# A nanobody against a GIY-YIG nuclease family protein

A tryptophan sits on a helix of this bacterial GIY-YIG nuclease family protein, with a second tryptophan in the neighbouring loop and leucines, arginines and a glutamate nearby. This patch is the site for a designed nanobody. Every structure here, and every gain, loss or neutral effect, is a computational estimate rather than a measurement.

Target sequence: MPDHSYWVYIVASGPCGWLYIGMTNDLVRRIGEHKHGQIDGYSRERGTDRLVWYEHHRYVDQAILREKRIKRWLRTWKFALIEESNPHWADLYGDLLAGGSAARSA

Starting nanobody: EVQLVESGGGLVQPGGSLTLSCAASGSDFSRLVMAWYRQAPGKKRELVAGITNKGATEYMDSVKGRFTISRDNAKNSVYLQMNSLRAEDTAVYYCAALHLLSLGGDYWGQGTLVTVSS

The predicted pose of the binder on its target:
Amino acid sequence: MPDHSYWVYIVASGPCGWLYIGMTNDLVRRIGEHKHGQIDGYSRERGTDRLVWYEHHRYVDQAILREKRIKRWLRTWKFALIEESNPHWADLYGDLLAGGSAARSA
Amino acid sequence: EVQLVESGGGLVQPGGSLTLSCAASGSDFSRLVMAWYRQAPGKKRELVAGITNKGATEYMDSVKGRFTISRDNAKNSVYLQMNSLRAEDTAVYYCAALHLLSLGGDYWGQGTLVTVSS
């Protein structure tokens, strides 16, 4: 029985900055790629490398739907989503590497 | 579940004003992002205005300065004040709600018709 993990995530250039929404099956590697400028021209050009939000999904179809919906949201709605769990726009990558965050305990 | 009921639509002359209301029930309104959409005949439904649970607002360019979205958390209601109405504002207007943590889809009202005509 495969135990699959998918993440929908948001990286930002800083608080209330430029946003990039993505989906991956390996969050640690993907955020590392953002930080090293190895993701597409938009993310590299805008410097969206701060992990500000992520969400675990067991099923890829649910992750795809969630990603597509968030991409279409108004900018202020994306801010509201981020600030619900991360009001100061902290970079969550360090906590992700250390295994600490309420969102990762799913 | 969230139930949404719009009201306030009608016939109005160009340059006129109209206030739409949307009453919400079922879920904790203070956690909802609220929006107004509209759909003209033969066109895709489009976002008109949104207001977050903390009151931040955003508008499509064609309605900025003419439309104002607001919310009253004590009455579980959201409003759209429409001023300086134009024929192109003619559409069915829908109230929509998004719970920030919901994995499901948006909630929608049945719509209220606004007709801007001489």

Numbering is sequential along each chain and follows no antibody scheme. At the start, the target's helical Trp77 meets binder Val33, Ala35 and Leu47, while its loop residue Trp73 meets binder Leu98. CDR2 lies against target Leu74, Thr76 and Ala80, the CDR3 backbone hydrogen-bonds to target Arg66 and Arg69, and binder Arg31 pairs with target Glu84. Each step is made from, and compared with, the best design so far, called the parent.

## CDR3 and CDR2 around the tryptophans

Step 1 makes G105D and D106L in CDR3. Gly105 only grazes target Arg69, and Asp106 has no steady contact. The pair is predicted to be beneficial and becomes the parent. Asp105 rests against Arg69, Leu106 against target Trp77, and binder Leu100 reaches target Leu81. The backbone hydrogen bond to Arg69 shifts from binder Gly104 to Leu103. Covering the tryptophan and complementing the arginine's charge may both help.

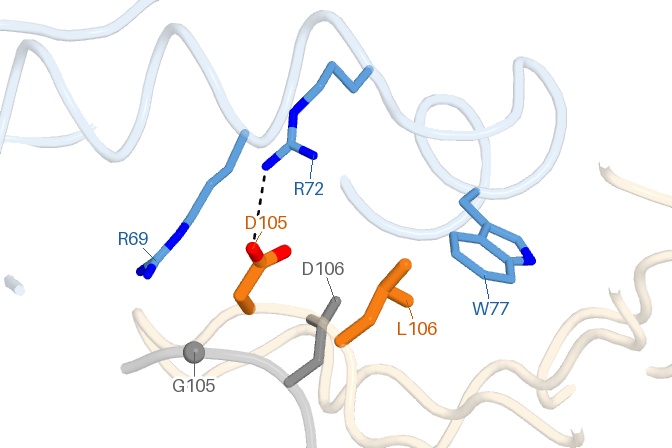
G105D and D106L near target Arg69, Arg72 and Trp77, with old side chains gray, new ones orange and target residues blue. Only one of the repeated predictions is pictured each time, with dashes for its possible hydrogen bonds; the discussion ignores those that don't recur across predictions.

Step 2 tries G50V and E58L in CDR2. Gly50 brushes target Leu74; Glu58 lies against Leu74 and hydrogen-bonds to the side chain and backbone of target Thr76. The variant is predicted to bind far worse. It has no reliable placement on the target. Leucine cannot keep the glutamate's hydrogen bonds, and valine may crowd the space glycine leaves.

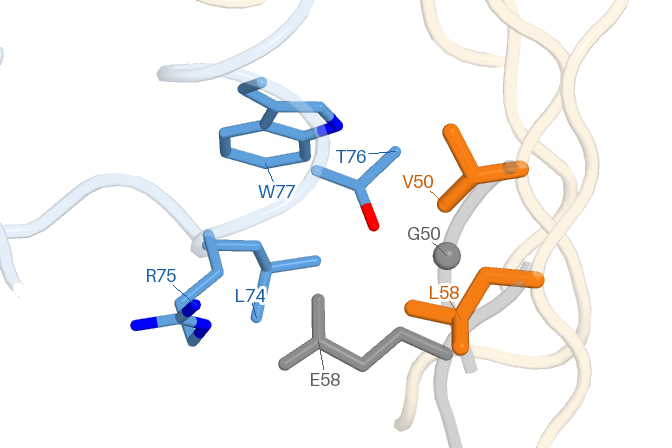
G50V and E58L beside target Leu74, Arg75, Thr76 and Trp77.

Step 3 combines G50R, at the same glycine beside target Leu74, with L100R. Leu100 nestles among target Trp73, Ala80 and Leu81. These swaps are predicted to be strongly deleterious, and the bound arrangement is uncertain. A charge in that nonpolar patch is plausibly costly, as is bulk at position 50.

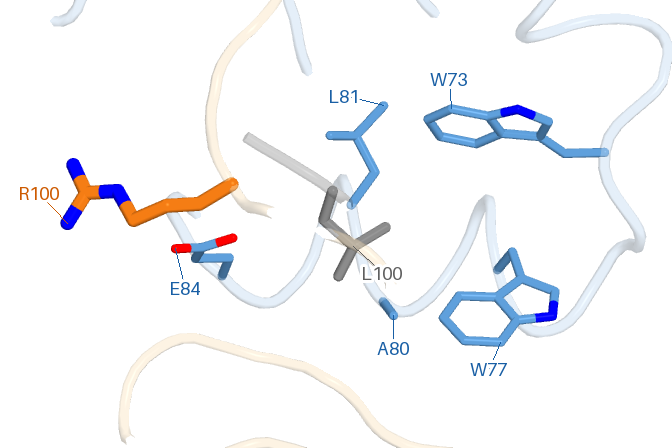
L100R among target Trp73, Trp77, Ala80, Leu81 and Glu84.

Step 4 makes K54R and L106P. Lys54 has no steady partner in this parent, while Leu106 covers target Trp77. The design is predicted to bind worse. Arg54 just reaches target Glu83, Pro106 makes no lasting contact, and binder Asp105 leaves target Arg69. Lost tryptophan packing is a likely cause, though neither swap is tested alone.

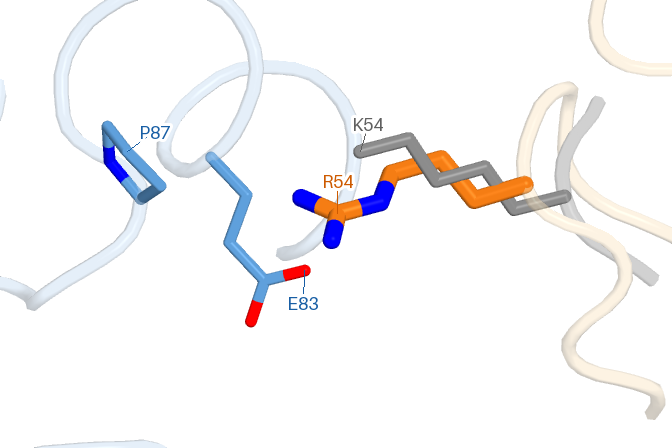
K54R near target Glu83 and Pro87.

Step 5 is D105I alone, replacing the aspartate that rests on target Arg69. This swap is predicted to be deleterious. No dependable model of the complex emerges, but an acid probably suits the positively charged surroundings better than a branched hydrocarbon does.

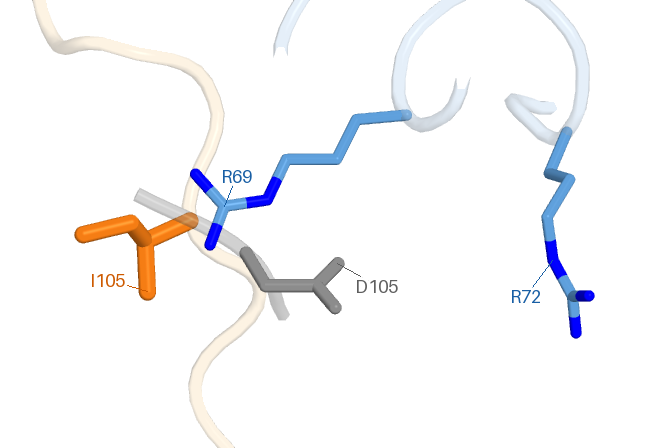
D105I beside target Arg69 and Arg72.

Step 6, L98D, changes a CDR3 leucine that touches both target Trp73 and Trp77. The nanobody is predicted to bind worse. Asp98 forms a salt bridge with target Arg69 and a hydrogen bond to Trp73, but gives up Trp77, and binder Asp105 loses its contact with Arg69. The new polar bonds apparently do not repay the lost packing and the cost of taking a carboxylate out of water.

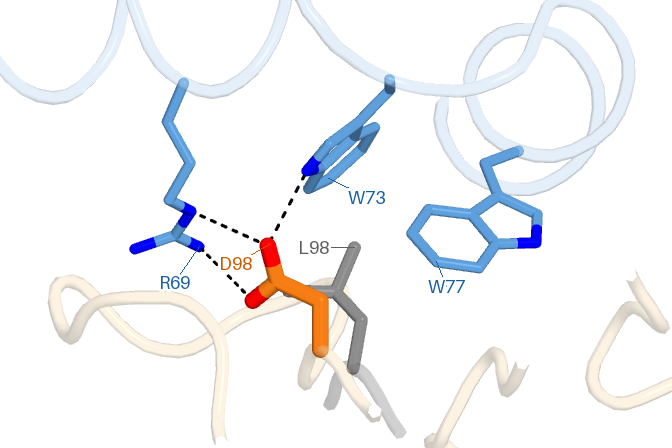
L98D with target Arg69, Trp73 and Trp77.

Step 7 pairs L100H with D105T. The leucine contacts target Trp73, Ala80 and Leu81, and the aspartate contacts target Arg69. Together the swaps are predicted to be highly deleterious. The model settles on no trustworthy position, perhaps because a nonpolar contact turns polar just as a favorable charge disappears.

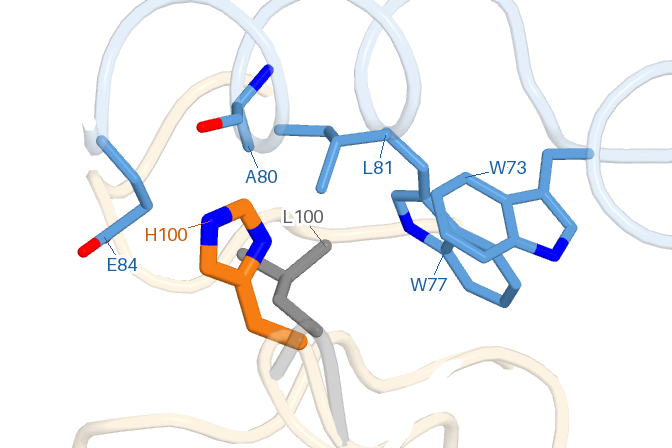
L100H, laid onto the parent's pose, near target Trp73, Trp77, Ala80 and Leu81.

Step 8 makes G50L and S102Y. Gly50 lightly touches target Leu74, and the backbone of Ser102 hydrogen-bonds to target Arg66. This variant is predicted to bind much worse, and its contacts cannot be read with confidence. Valine, arginine and leucine at position 50 all accompany large losses. That suggests there is little room, although each comes with a second swap.

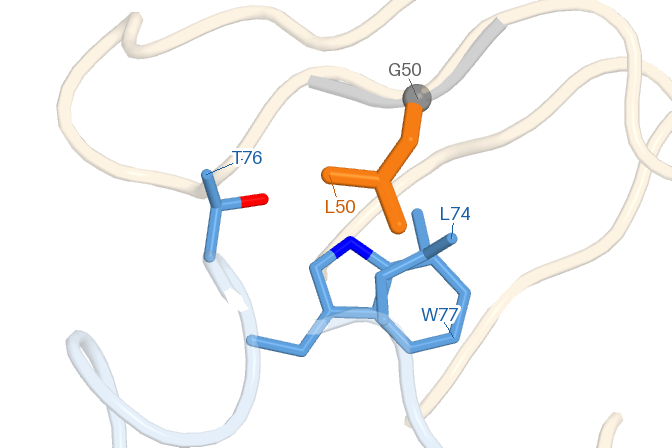
G50L, laid onto the parent's pose, near target Leu74, Thr76 and Trp77.

Step 9, T52M, alters the CDR2 threonine lying against target Thr76 and Ala80. Methionine is predicted to be deleterious. It keeps Thr76 but loses Ala80, while binder Ala35 parts from target Trp77 and binder Glu58 from target Leu74. The longer side chain may prop this face of the nanobody away from the helix.

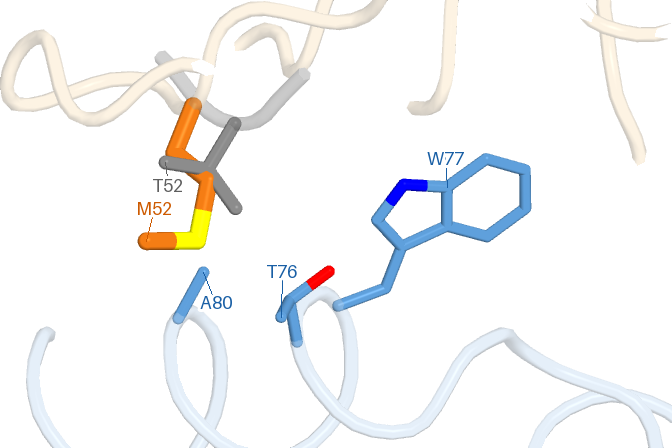
T52M beside target Thr76, Trp77 and Ala80.

## The aromatic patch and its polar edges

Step 10 makes L98I and D105E, where Leu98 touches both target tryptophans and Asp105 touches target Arg69. The result is predicted to bind better and becomes the parent. Both new residues keep the same partners. Binder Leu103 gains contact with target Gln62 and loses its backbone bond to Arg69. A subtle reseating of CDR3 may be responsible, but the credit cannot be divided between the swaps.

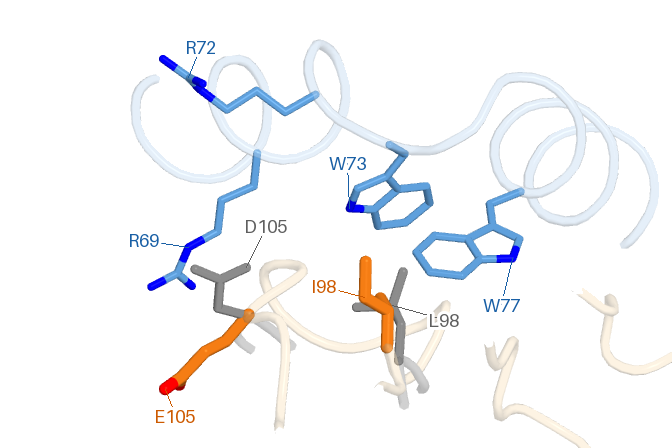
L98I and D105E with target Arg69, Arg72, Trp73 and Trp77.

Step 11 joins R31D in CDR1 with the reversal I98L. Arg31 forms a salt bridge with target Glu84, and Ile98 contacts both tryptophans. The combination is predicted to be deleterious. Asp31 finds no steady partner, Leu98 keeps the tryptophans, and binder Leu103 leaves target Gln62. Facing Glu84 with a like charge probably hurts, and the reversal may contribute.

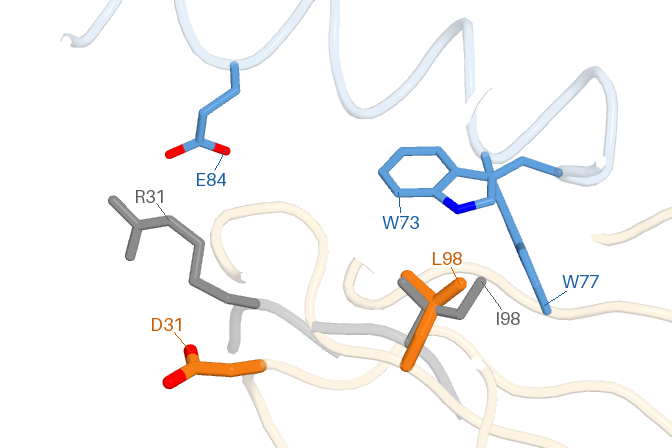
R31D and I98L with target Trp73, Trp77 and Glu84.

Step 12 tries T52Y and E58R. Thr52 sits against target Thr76 and Ala80; Glu58 touches target Leu74 and hydrogen-bonds to Thr76. The design is predicted to bind far worse, with no convincing docked arrangement. Tyrosine may be too large, as methionine seems to be, and arginine cannot replace glutamate as a hydrogen-bond acceptor.

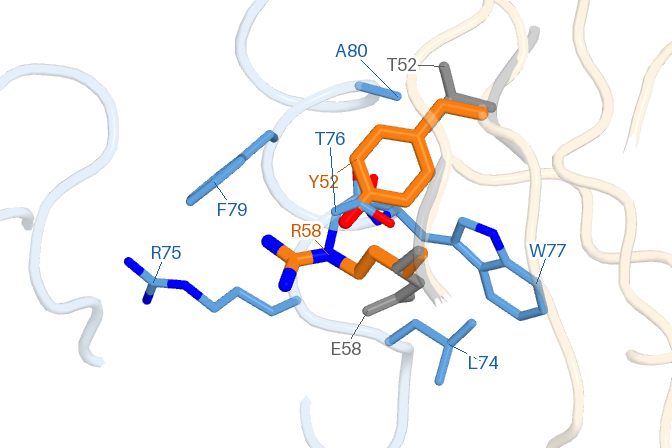
T52Y and E58R, laid onto the parent's pose, near target Leu74, Arg75, Thr76 and Ala80.

Step 13 makes L101R and E105D. Leu101 skims the target's Arg66 and Arg104, and Glu105 leans on target Arg69. This pair is predicted to be deleterious. Arg101 forms a salt bridge with target Glu84, as Asp105 does with Arg69. However, binder Asn53 loses its hydrogen bond to Glu84, and binder Leu103 leaves target Gln62 and Arg66. The added charge pairs seem to come at the expense of existing contacts.

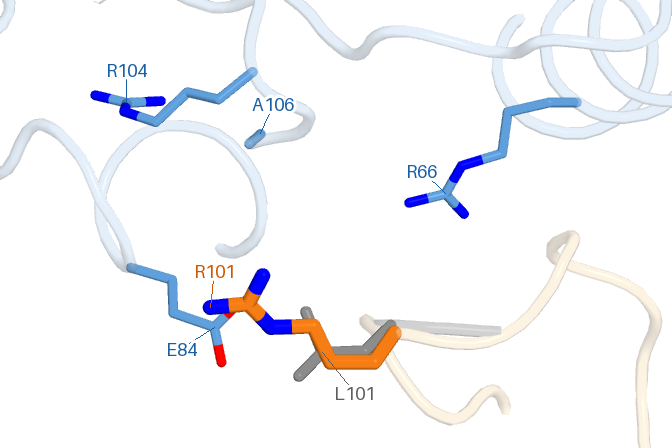
L101R near target Arg66, Glu84 and Arg104.

## Side chains facing Trp77

Step 14, V33A, trims a CDR1 valine that rests on target Trp77. The swap is predicted to be neutral, and the parent keeps valine. Alanine still reaches the ring, which suggests that a small nonpolar side chain is enough here.

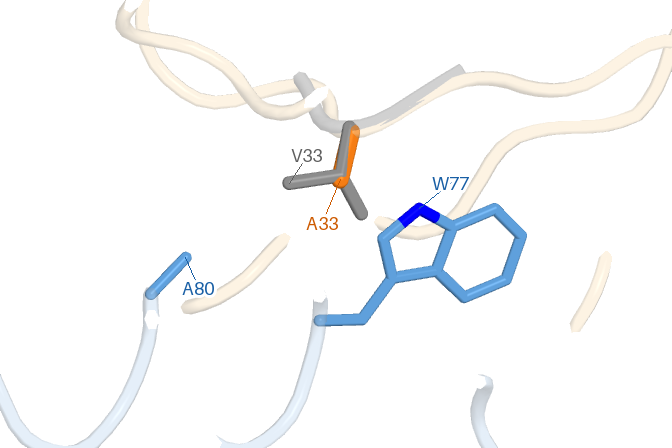
V33A beside target Trp77 and Ala80.

Step 15, I98V, shortens the isoleucine touching target Trp73 and Trp77. With valine the nanobody is predicted to bind better, and it becomes the parent. Val98 retains both tryptophans. Binder Leu103 loses contact with target Arg66, but that also happens in the neutral step 14, so the contacts do not explain the gain. The smaller side chain may simply fit more easily.

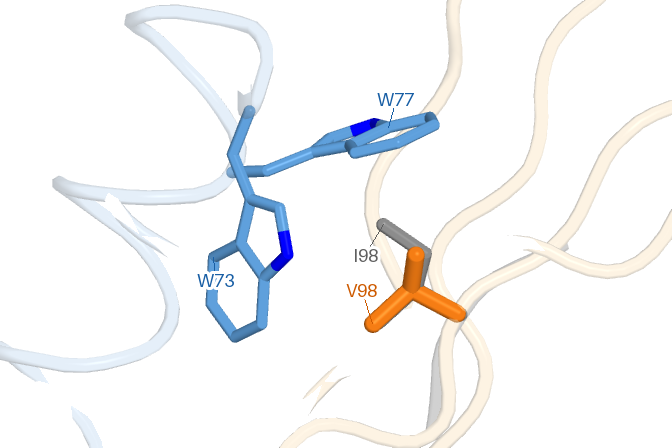
I98V beside target Trp73 and Trp77.

Step 16, V33K, returns to the valine against target Trp77. Lysine is predicted to be strongly deleterious, and the complex is no longer placed with confidence. Since alanine is tolerated, the likely problem is fitting a long, charged side chain into a close nonpolar contact.

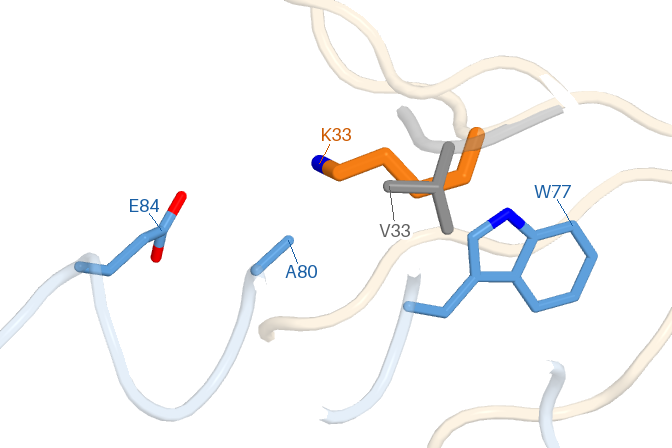
V33K near target Trp77, Ala80 and Glu84.

## The CDR3 backbone

Step 17 is G104N. In this parent, the backbone of binder Gly104 hydrogen-bonds to target Trp73. The variant is predicted to bind far worse. Asn104 instead lies against target Arg66 and Arg69, with a backbone bond to the latter. Binder Leu101 gains a backbone bond to target Arg104, while binder Leu103 leaves target Gln62. Glycine may permit a loop shape that is worth more than these new contacts.

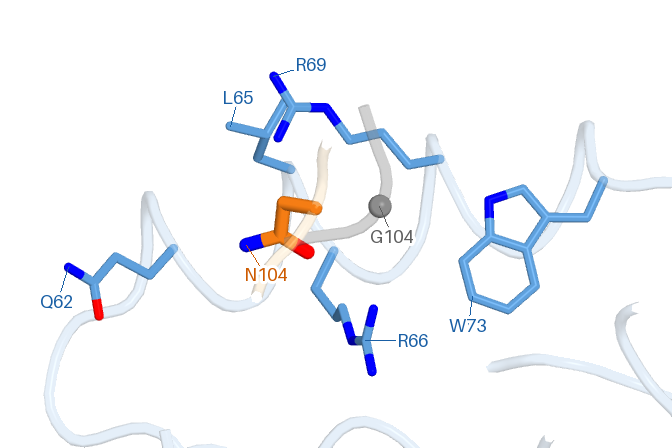
G104N among target Gln62, Leu65, Arg66, Arg69 and Trp73.

Step 18 combines S102M and G104P, at residues whose backbones bond to target Arg66 and Trp73, respectively. The swaps are predicted to be severely deleterious. Neither new residue holds a steady contact. Binder Glu105 gains a hydrogen bond to Trp73, but binder Leu100, Leu103 and Leu106 lose target Glu84, Gln62 and Trp77, respectively. Proline's rigid backbone plausibly reshapes the loop, though methionine may share the blame.

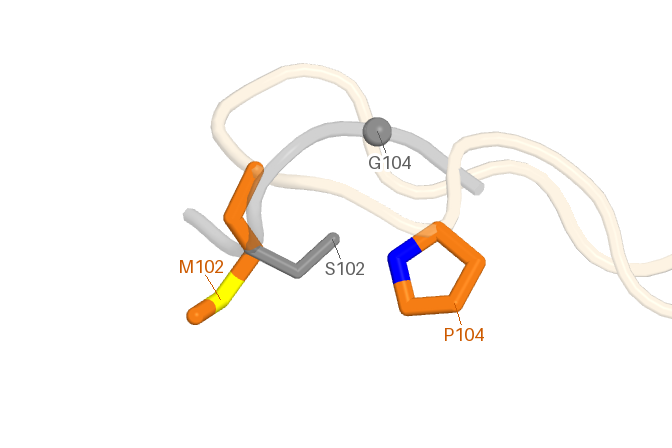
S102M and G104P, with the parent laid onto the new pose and no target residue near enough to draw.

## The whole interface

The best design is the one from step 15. It differs from the start by L98V, G105E and D106L, all in CDR3, and is predicted to bind far better, with a confidently modelled interface.

Final nanobody: EVQLVESGGGLVQPGGSLTLSCAASGSDFSRLVMAWYRQAPGKKRELVAGITNKGATEYMDSVKGRFTISRDNAKNSVYLQMNSLRAEDTAVYYCAAVHLLSLGELYWGQGTLVTVSS

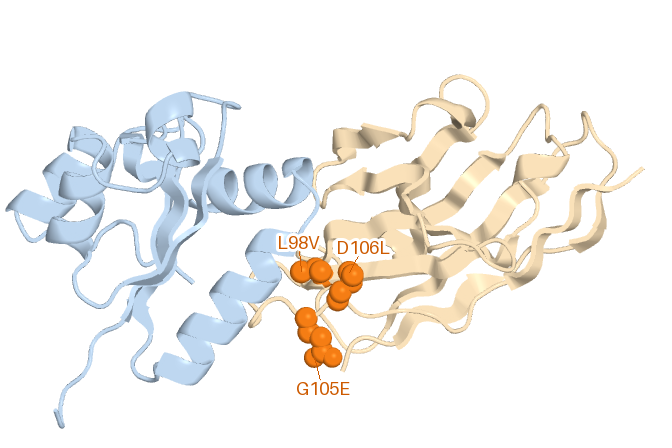
The final complex, with the target pale blue, the binder pale orange and side chains that differ from the start as orange spheres.

The predictions favor a binder that covers target Trp73 and Trp77 with compact aliphatic side chains: valine at 98, valine or alanine at 33, and leucine at 106 and 100, the latter also reaching target Ala80 and Leu81. Around that core they favor an acid at binder position 105 beside target Arg69, arginine at 31 opposite target Glu84, and glutamate at 58 to hydrogen-bond with target Thr76. They also favor keeping binder Gly50, Thr52 and Gly104 small, and preserving the CDR3 backbone bonds to target Arg66 and Trp73. The evidence for positions 31, 50, 58, 100 and 106 comes only from paired swaps and is less certain.

The predictions disfavor charged residues in the nonpolar core, added bulk on the CDR2 face and replacement of the glycine at 104. A new salt bridge or hydrogen bond is not expected to improve binding when it costs tryptophan packing or disturbs the fit of CDR3.